The starting design was a 119-residue nanobody (VHH) modelled against the toxin CcdB from Pseudomonadota, with all three of its CDR loops resting on a largely hydrophobic surface built from helices, strands and loops.

Target sequence: MAQFDIYANPDKAQRTAFPWCVDMQSDLLGVLPTRLVMPLTTQKYLPPKAPRRLCPPVHWEGETFFALPQMTSPFRVKDLGTAKGNVRIASNDLVAALDAVISGV

Starting binder sequence: EVQLVESGGGLVQPGGSLRLSCAASGFTFSLYPMSWVRQAPGKGLEWVATIEFTNEFTDYVDSVKGRFTISRDNAKKSLYLQMNSLRAEDTAVYYCAKILFNPEILGSRGQGTLVTVSS

This is the structural model for those sequences.
Amino acid sequence: MAQFDIYANPDKAQRTAFPWCVDMQSDLLGVLPTRLVMPLTTQKYLPPKAPRRLCPPVHWEGETFFALPQMTSPFRVKDLGTAKGNVRIASNDLVAALDAVISGV
Amino acid sequence: EVQLVESGGGLVQPGGSLRLSCAASGFTFSLYPMSWVRQAPGKGLEWVATIEFTNEFTDYVDSVKGRFTISRDNAKKSLYLQMNSLRAEDTAVYYCAKILFNPEILGSRGQGTLVTVSS
Repeated sequence: MAQFDIYANPDKAQRTAFPWCVDMQSDLLGVLPTRLVMPLTTQKYLPPKAPRRLCPPVHWEGETFFALPQMTSPFRVKDLGTAKGNVRIASNDLVAALDAVISGV
Repeated sequence: EVQLVESGGGLVQPGGSLRLSCAASGFTFSLYPMSWVRQAPGKGLEWVATIEFTNEFTDYVDSVKGRFTISRDNAKKSLYLQMNSLRAEDTAVYYCAKILFNPEILGSRGQGTLVTVSS
């Protein structure tokens, strides 16, 4: 597993609203039993007033999803399953989105 | 600071109705899904209902479907639970909660409002 790996949401009940999630945790912390994971939502579910910097688009498998950094949560490594790919190309936007949550927008 | 303040609880007879309110402050309300959870005397927390970012997307525990309606007013930073056809088993302290991605982690919640359904 690596930083910016993308996973199908391990909770099948939530997959309609949050179909994908991204591992935001540094590879240097790979020994920890949890990963810090950011959900992606669809245009249909996107909060109506979401600022662009806070909820940037993420392109994956020919579709556009949107990050929800404010909902970022730890998950146990064993619960994530197999990564479906890596979205490192979006890393700058994803890190900036998380920074906006941490530093206060 | 994040604050969630529940109100509208009380004593009601079986078959009655109550409307719970939750006033939110200290965070951007419209950016978070919200839930109602409840704790019956001597029991753990039970999920009741979730609402995503607008009133279009809601879900309920089976035992309250058709009787309870969750709603939100993003302009007023308020969450609501309309409870109809109340039963004795609905007796509990009701909390509103801000939701994070991991469903096993309950985010911020208020102090709760007591609902007692009794003859």

Every structure and every effect on binding described here was computed, and none was measured. Residues are numbered sequentially along each chain, not by an antibody convention.

In CDR1, the binder's L31, Y32 and P33 covered the area around target Q70 and M71. In CDR2, F53 lay among nonpolar target side chains, while E52, T54 and F57 lined the target's stretch from K44 to P48. CDR3 placed F101 in a hydrophobic pocket and continued through N102, E104 and I105 along target S73 to R76. This design served as the first parent sequence, and a mutant replaced its parent only if it was predicted to bind better.

The first mutant carried P33L in CDR1, and its predicted affinity fell sharply. The proline had rested against target M71, and with leucine in its place the nanobody could no longer be positioned reliably on the target. Leucine is bulkier and does not restrain the backbone as proline does, so crowding or a change in loop shape may have been responsible.

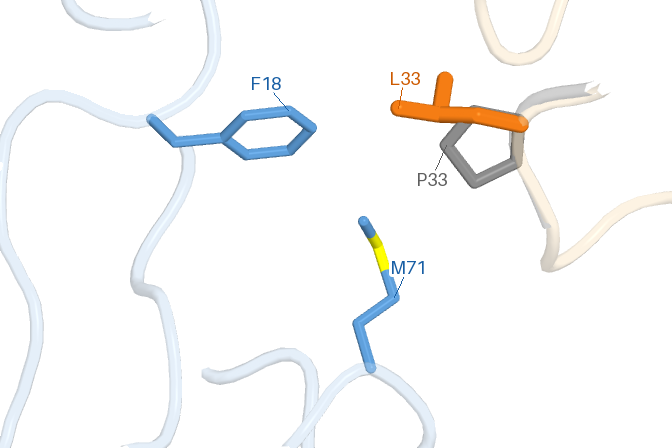
P33L is shown with the mutant laid onto the parent's pose, the old side chain in gray, the new one in orange and target F18 and M71 in blue. These views use one predicted model apiece and draw its polar contacts as dashes; some don't hold up in repeat predictions, and the text doesn't count them.

F57W, in CDR2, lowered predicted affinity by a wide margin. The phenylalanine had lain against target K44 and Y45, where a flat ring can meet both the lysine's hydrocarbon stem and the tyrosine's ring. Tryptophan is also aromatic, but it gave no dependable complex, which suggested that its larger double ring fitted this spot poorly.

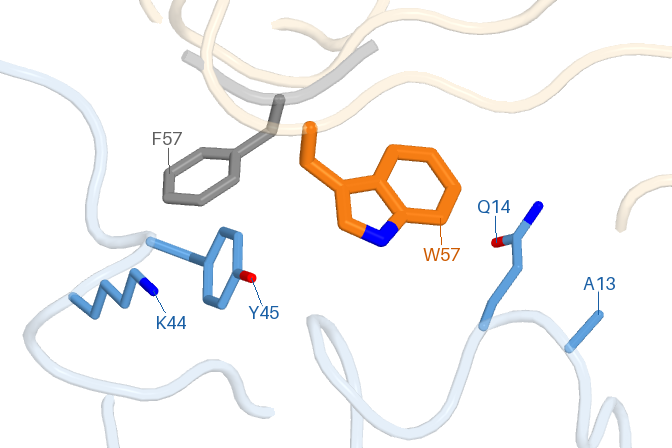
F57W is shown with target A13, Q14, K44 and Y45.

With F101D in CDR3, predicted affinity dropped steeply. The binder's F101 had filled a pocket lined by target N9, F18, C21, V37, P39, M71 and F75, while its backbone formed hydrogen bonds with the M71 backbone and with S73. The mutant had no well-defined binding mode. Aspartate would leave much of the pocket empty and bring a charge into mostly nonpolar surroundings, and both effects probably counted against it.

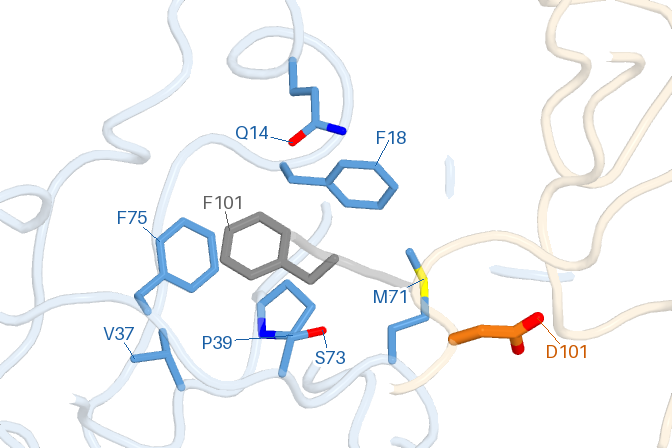
F101D is overlaid on the parent's pose, among target residues including F18, V37, P39, M71 and F75.

The mutation P103E also brought a large fall in predicted affinity. This CDR3 proline had only grazed target D11, Q14 and F75, so lost contacts hardly explained why the mutant's placement became uncertain. Proline may have held the loop in a shape that presented its neighbours to the target. A negative charge near target D11 could have been a further penalty.

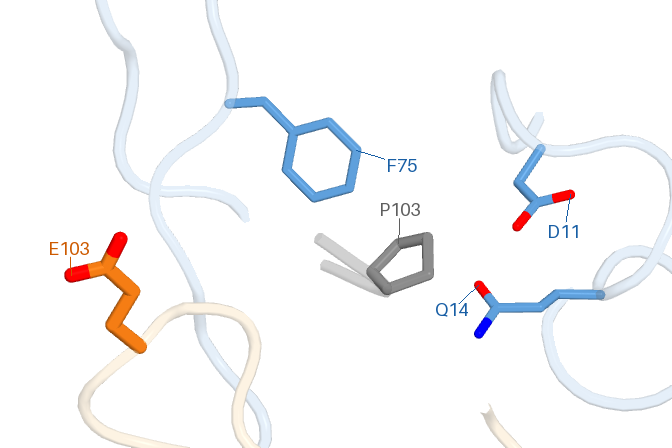
P103E is superimposed on the parent's pose beside target D11, Q14 and F75.

For I99L, near the base of CDR3, predicted affinity was far below that of the parent sequence. The isoleucine had made only glancing contact with target M71, and leucine differs from it just in where the side chain branches. Even so, no reliable complex emerged, and the contacts did not explain why.

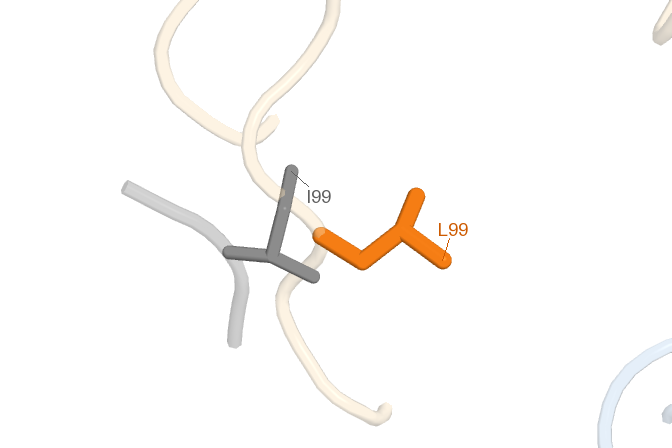
I99L is shown with no target residue close enough to be drawn.

L100G and F101L were introduced together, and predicted affinity fell a long way. In the parent, L100 had brushed target Q70, M71 and S73, while F101 occupied the hydrophobic pocket. The double mutant could not be placed with confidence. Leucine would fill less of the pocket than phenylalanine, and glycine could loosen the backbone next to it, but neither mutation was tried alone and their effects could not be separated.

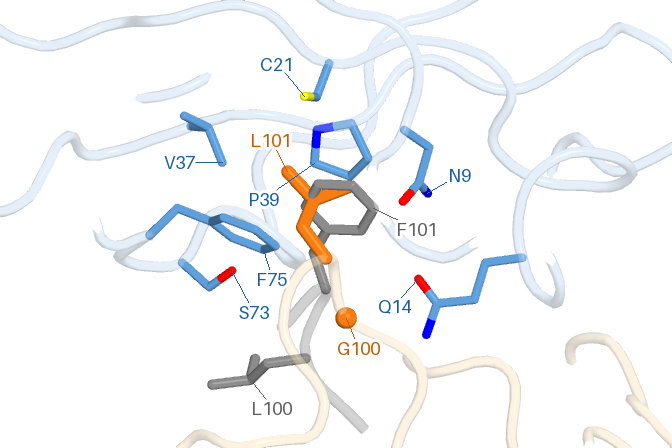
L100G and F101L are shown with target N9, Q14, C21, V37, P39, S73 and F75.

Back in CDR2, F57V cut predicted affinity severely. Valine is hydrophobic but short, and it probably could not span target K44 and Y45 as the phenyl ring had, although the mutant's structure was too uncertain to show this. Since the larger tryptophan had also fared badly, the position seemed to favor something close to phenylalanine in size and shape.

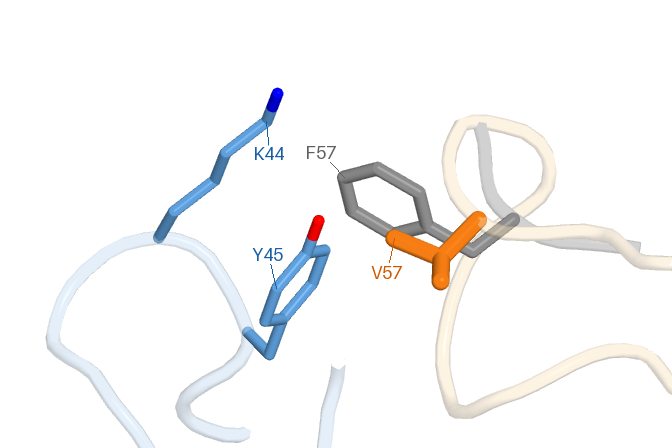
F57V is shown next to target K44 and Y45.

The CDR1 mutant L31Q showed a steep loss of predicted affinity. The leucine had nestled against target P47, L54 and Q70, and its backbone had formed a hydrogen bond with Q70. With glutamine, no clear binding arrangement was found. The likely cost was putting a polar amide against the target's proline and leucine, whose side chains offer it no hydrogen-bonding partner.

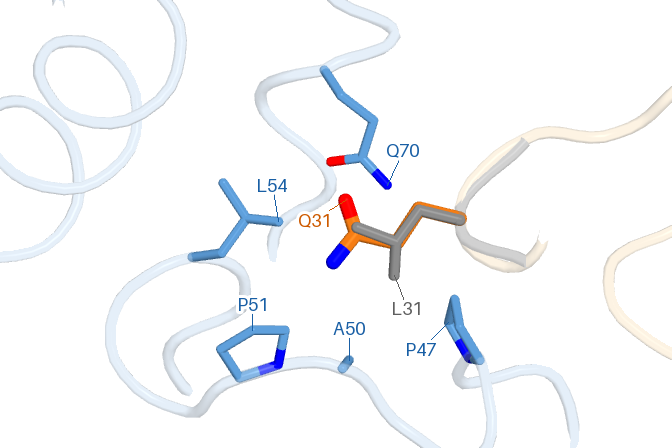
L31Q is laid onto the parent's pose with target P47, A50, P51, L54 and Q70.

After F53V in CDR2, predicted affinity was much lower. The phenylalanine had reached across target F18, P47, L68 and M71, a nonpolar cluster well suited to a broad ring. Valine was presumably too small to bridge those residues, and the mutant did not settle into a trustworthy pose.

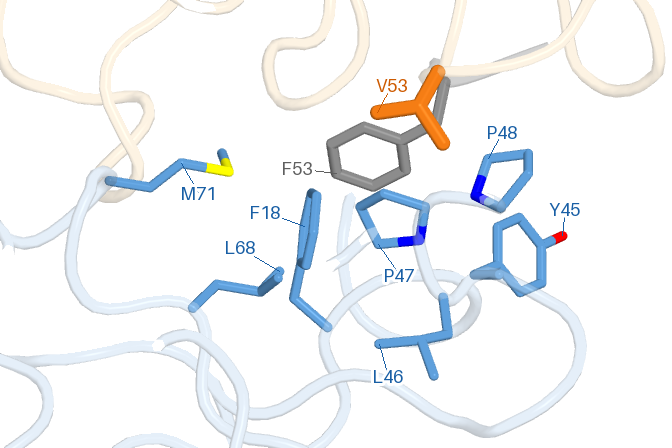
F53V is overlaid on the parent's pose, with target residues including F18, Y45, P47, L68 and M71.

N102H, in CDR3, sent predicted affinity down sharply. The asparagine had hydrogen-bonded to the backbone of target P74 and leaned on F75, while its own backbone bonded to target S73. Histidine can also form hydrogen bonds, but its ring is larger and holds its polar atoms in different places. That difference in geometry may be why the complex could no longer be modelled reliably.

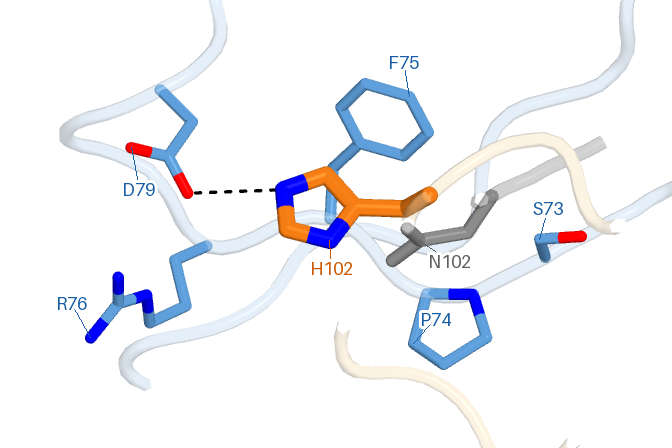
N102H is shown with target S73, P74, F75, R76 and D79.

With P103I, predicted affinity again fell heavily. Exchanging the proline, and its faint contacts with target D11, Q14 and F75, for a hydrophobic side chain left the pose as uncertain as glutamate had. Charge alone therefore could not account for both mutants. A role for proline in shaping CDR3 was the simpler inference.

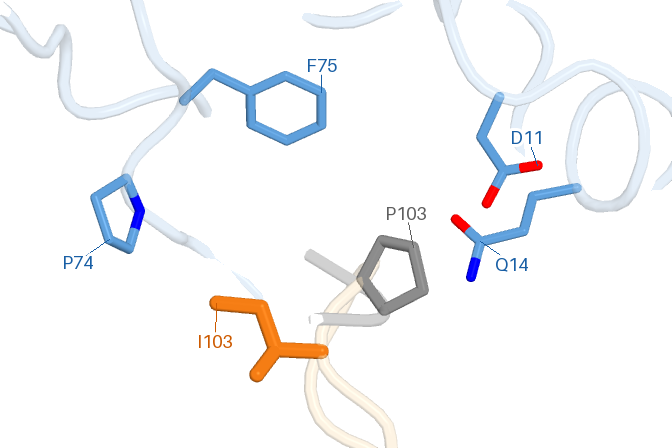
P103I is shown with target D11, Q14, P74 and F75.

E104K reversed a charge in CDR3, and predicted affinity rose. The glutamate had formed a salt bridge with target R76, whereas the lysine formed one with target D79. This part of the target thus offered a partner for either charge. The longer lysine may have reached its partner more comfortably, or the mutation may have relieved repulsion between the glutamate and D79. The E104K mutant became the parent sequence.

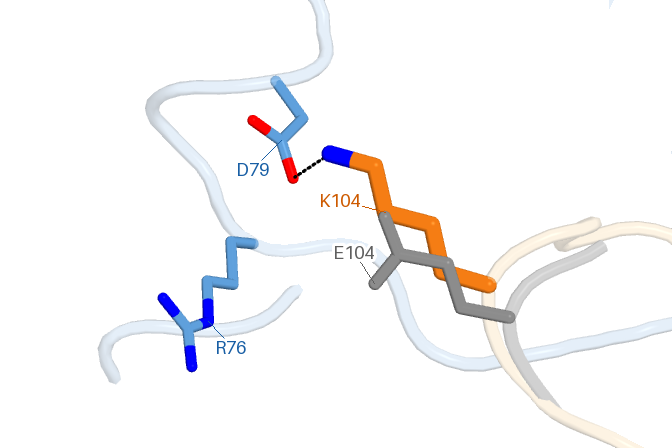
E104K is shown with target R76 and D79.

On that background, E52F in CDR2 raised predicted affinity further. The glutamate had packed only against target Y45. Phenylalanine kept that contact and extended to target A17 and F18, so a charged group gave way to a ring among aromatic and small nonpolar side chains. Burying more hydrophobic surface was the probable benefit. The parent sequence now carried E52F and E104K.

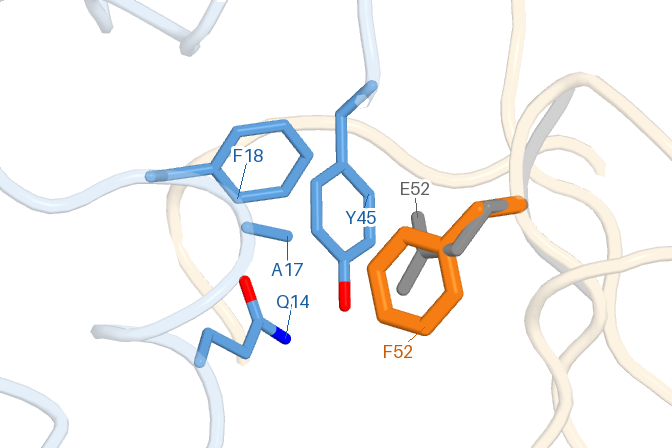
E52F is shown with target Q14, A17, F18 and Y45.

The paired CDR1 mutations L31N and Y32F produced a large drop in predicted affinity. L31 had covered target P47, L54 and Q70, and Y32 had also rested on Q70, but the mutant gave no dependable structure for comparison. A polar amide at binder position 31 recalled L31Q and could have failed for the same reason. Y32F was never tried alone, however, so loss of the tyrosine hydroxyl may also have mattered.

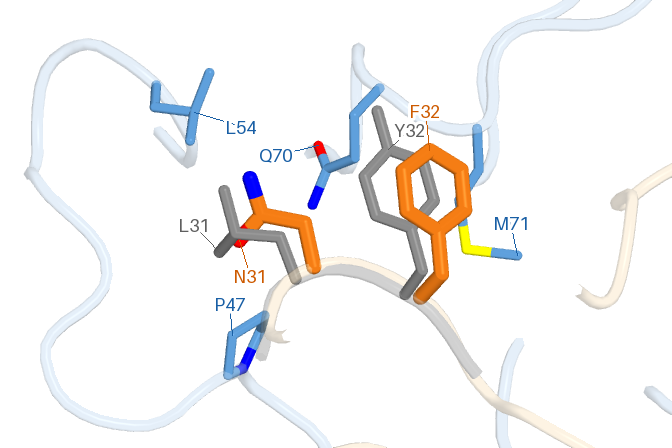
L31N and Y32F are shown with target P47, L54, Q70 and M71.

P33L was then tried in the parent sequence containing E52F and E104K, and predicted affinity fell, though less severely than before. This time the complex remained well defined, with the leucine keeping the proline's contact with target M71 and adding target F18. Elsewhere, the binder's F53 lost its contact with F18, and the backbone of its F101 lost the hydrogen bond to target S73. The larger side chain appeared to gain its contact by disturbing more useful ones, and it was not kept.

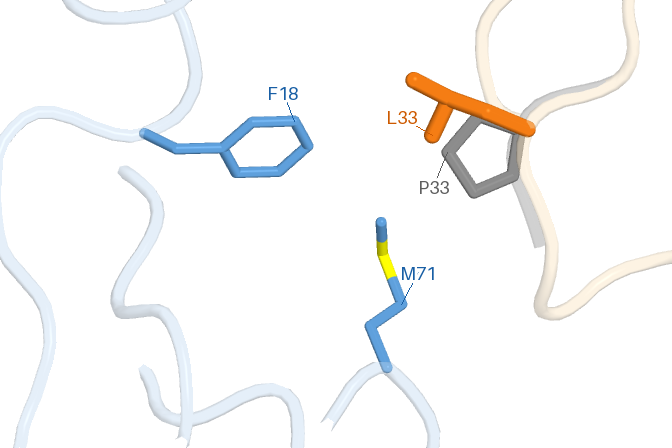
P33L is shown beside target F18 and M71.

S30D, in CDR1, left predicted affinity essentially unchanged. Serine and aspartate each just skimmed target P47, which suggested a position on the rim of the interface where a charge could stay exposed to water. The parent sequence retained its serine.

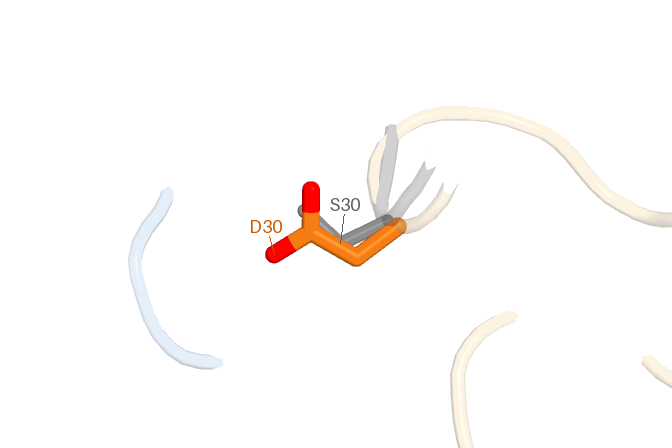
S30D is shown alone, as no target residue lies near enough to be drawn.

When F52Y in CDR2 was combined with I99R in CDR3, predicted affinity went up. Tyrosine lay against target A17, F18 and Y45 just as phenylalanine had, and arginine, like isoleucine, made only marginal contact with target M71. The visible gain was next door, where the binder's L100 now packed against M71. A small shift of CDR3 could explain this, but the improvement could not be assigned to either mutation alone. Despite the earlier result with I99L, isoleucine was evidently dispensable at position 99 in this background. Both mutations entered the parent sequence.

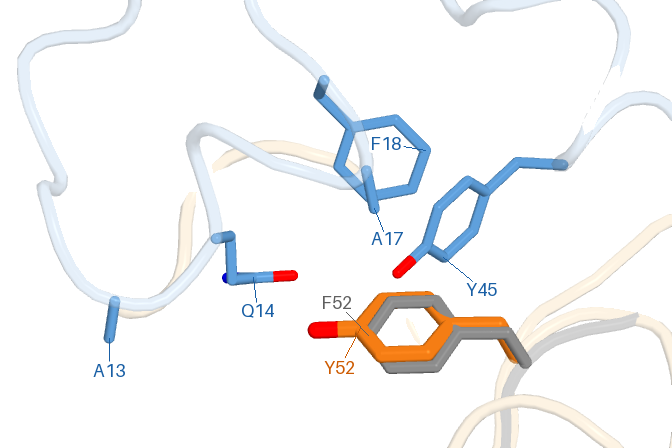
F52Y is shown with target A13, Q14, A17, F18 and Y45.

F53I, in CDR2, reduced predicted affinity greatly. Where phenylalanine had touched target F18, P47, L68 and M71, isoleucine reached only P47. A new hydrogen bond from the backbone of the binder's F101 to target Q14 did not make up the difference. Together with F53V, this implied that hydrophobicity was not enough at position 53 and that the reach of the ring mattered.

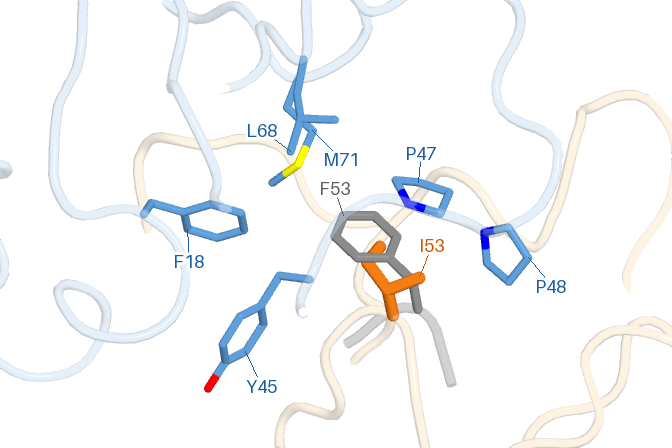
F53I is shown with target F18, Y45, P47, P48, L68 and M71.

The best design overall differed from the start by E52Y, I99R and E104K. Its predicted affinity was far higher than that of the starting design, and its interface was modelled with confidence.

Final binder sequence: EVQLVESGGGLVQPGGSLRLSCAASGFTFSLYPMSWVRQAPGKGLEWVATIYFTNEFTDYVDSVKGRFTISRDNAKKSLYLQMNSLRAEDTAVYYCAKRLFNPKILGSRGQGTLVTVSS

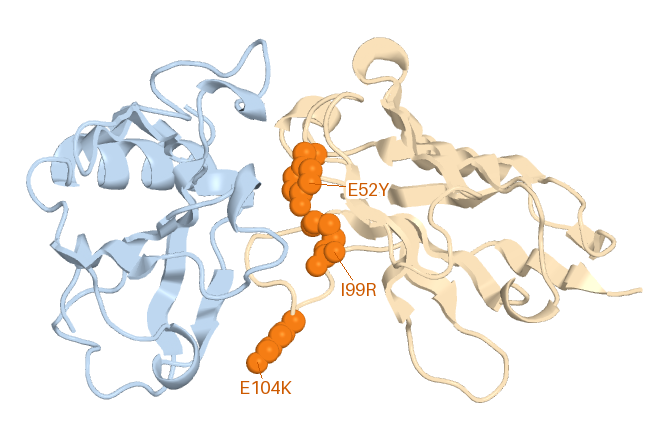
The whole final complex is shown with the target in pale blue, the binder in pale orange and the side chains that differ from the start as orange spheres.

Taken together, the predictions favored a binder that covered the hydrophobic surface around target F18 and M71 with aromatic rings. The binder's F101 filled the main pocket and its F53 bridged the neighbouring nonpolar cluster. Around them, the preferred binder residues were leucine at 31 against target P47 and L54, phenylalanine at 57 against target K44 and Y45, and phenylalanine or tyrosine at 52 against target A17, F18 and Y45. The favored polar contacts were backbone hydrogen bonds from binder positions 31, 101 and 102, an asparagine at 102 bonding to the target's backbone, and a lysine at 104 paired with target D79. Proline was preferred at binder positions 33 and 103, perhaps for loop shape as well as fit, and P103 rested against target D11 in the final model. Arginine at binder position 99 was supported only in combination with Y52, while position 30 accepted aspartate without benefit.

The predictions disfavored trading the binder's interface phenylalanines for smaller aliphatic side chains, putting a charge at 101 or a polar amide at 31, and replacing either of those prolines. They also disfavored added bulk at binder positions 33, 57 and 102, even when, as at 33, the larger side chain made a new contact of its own.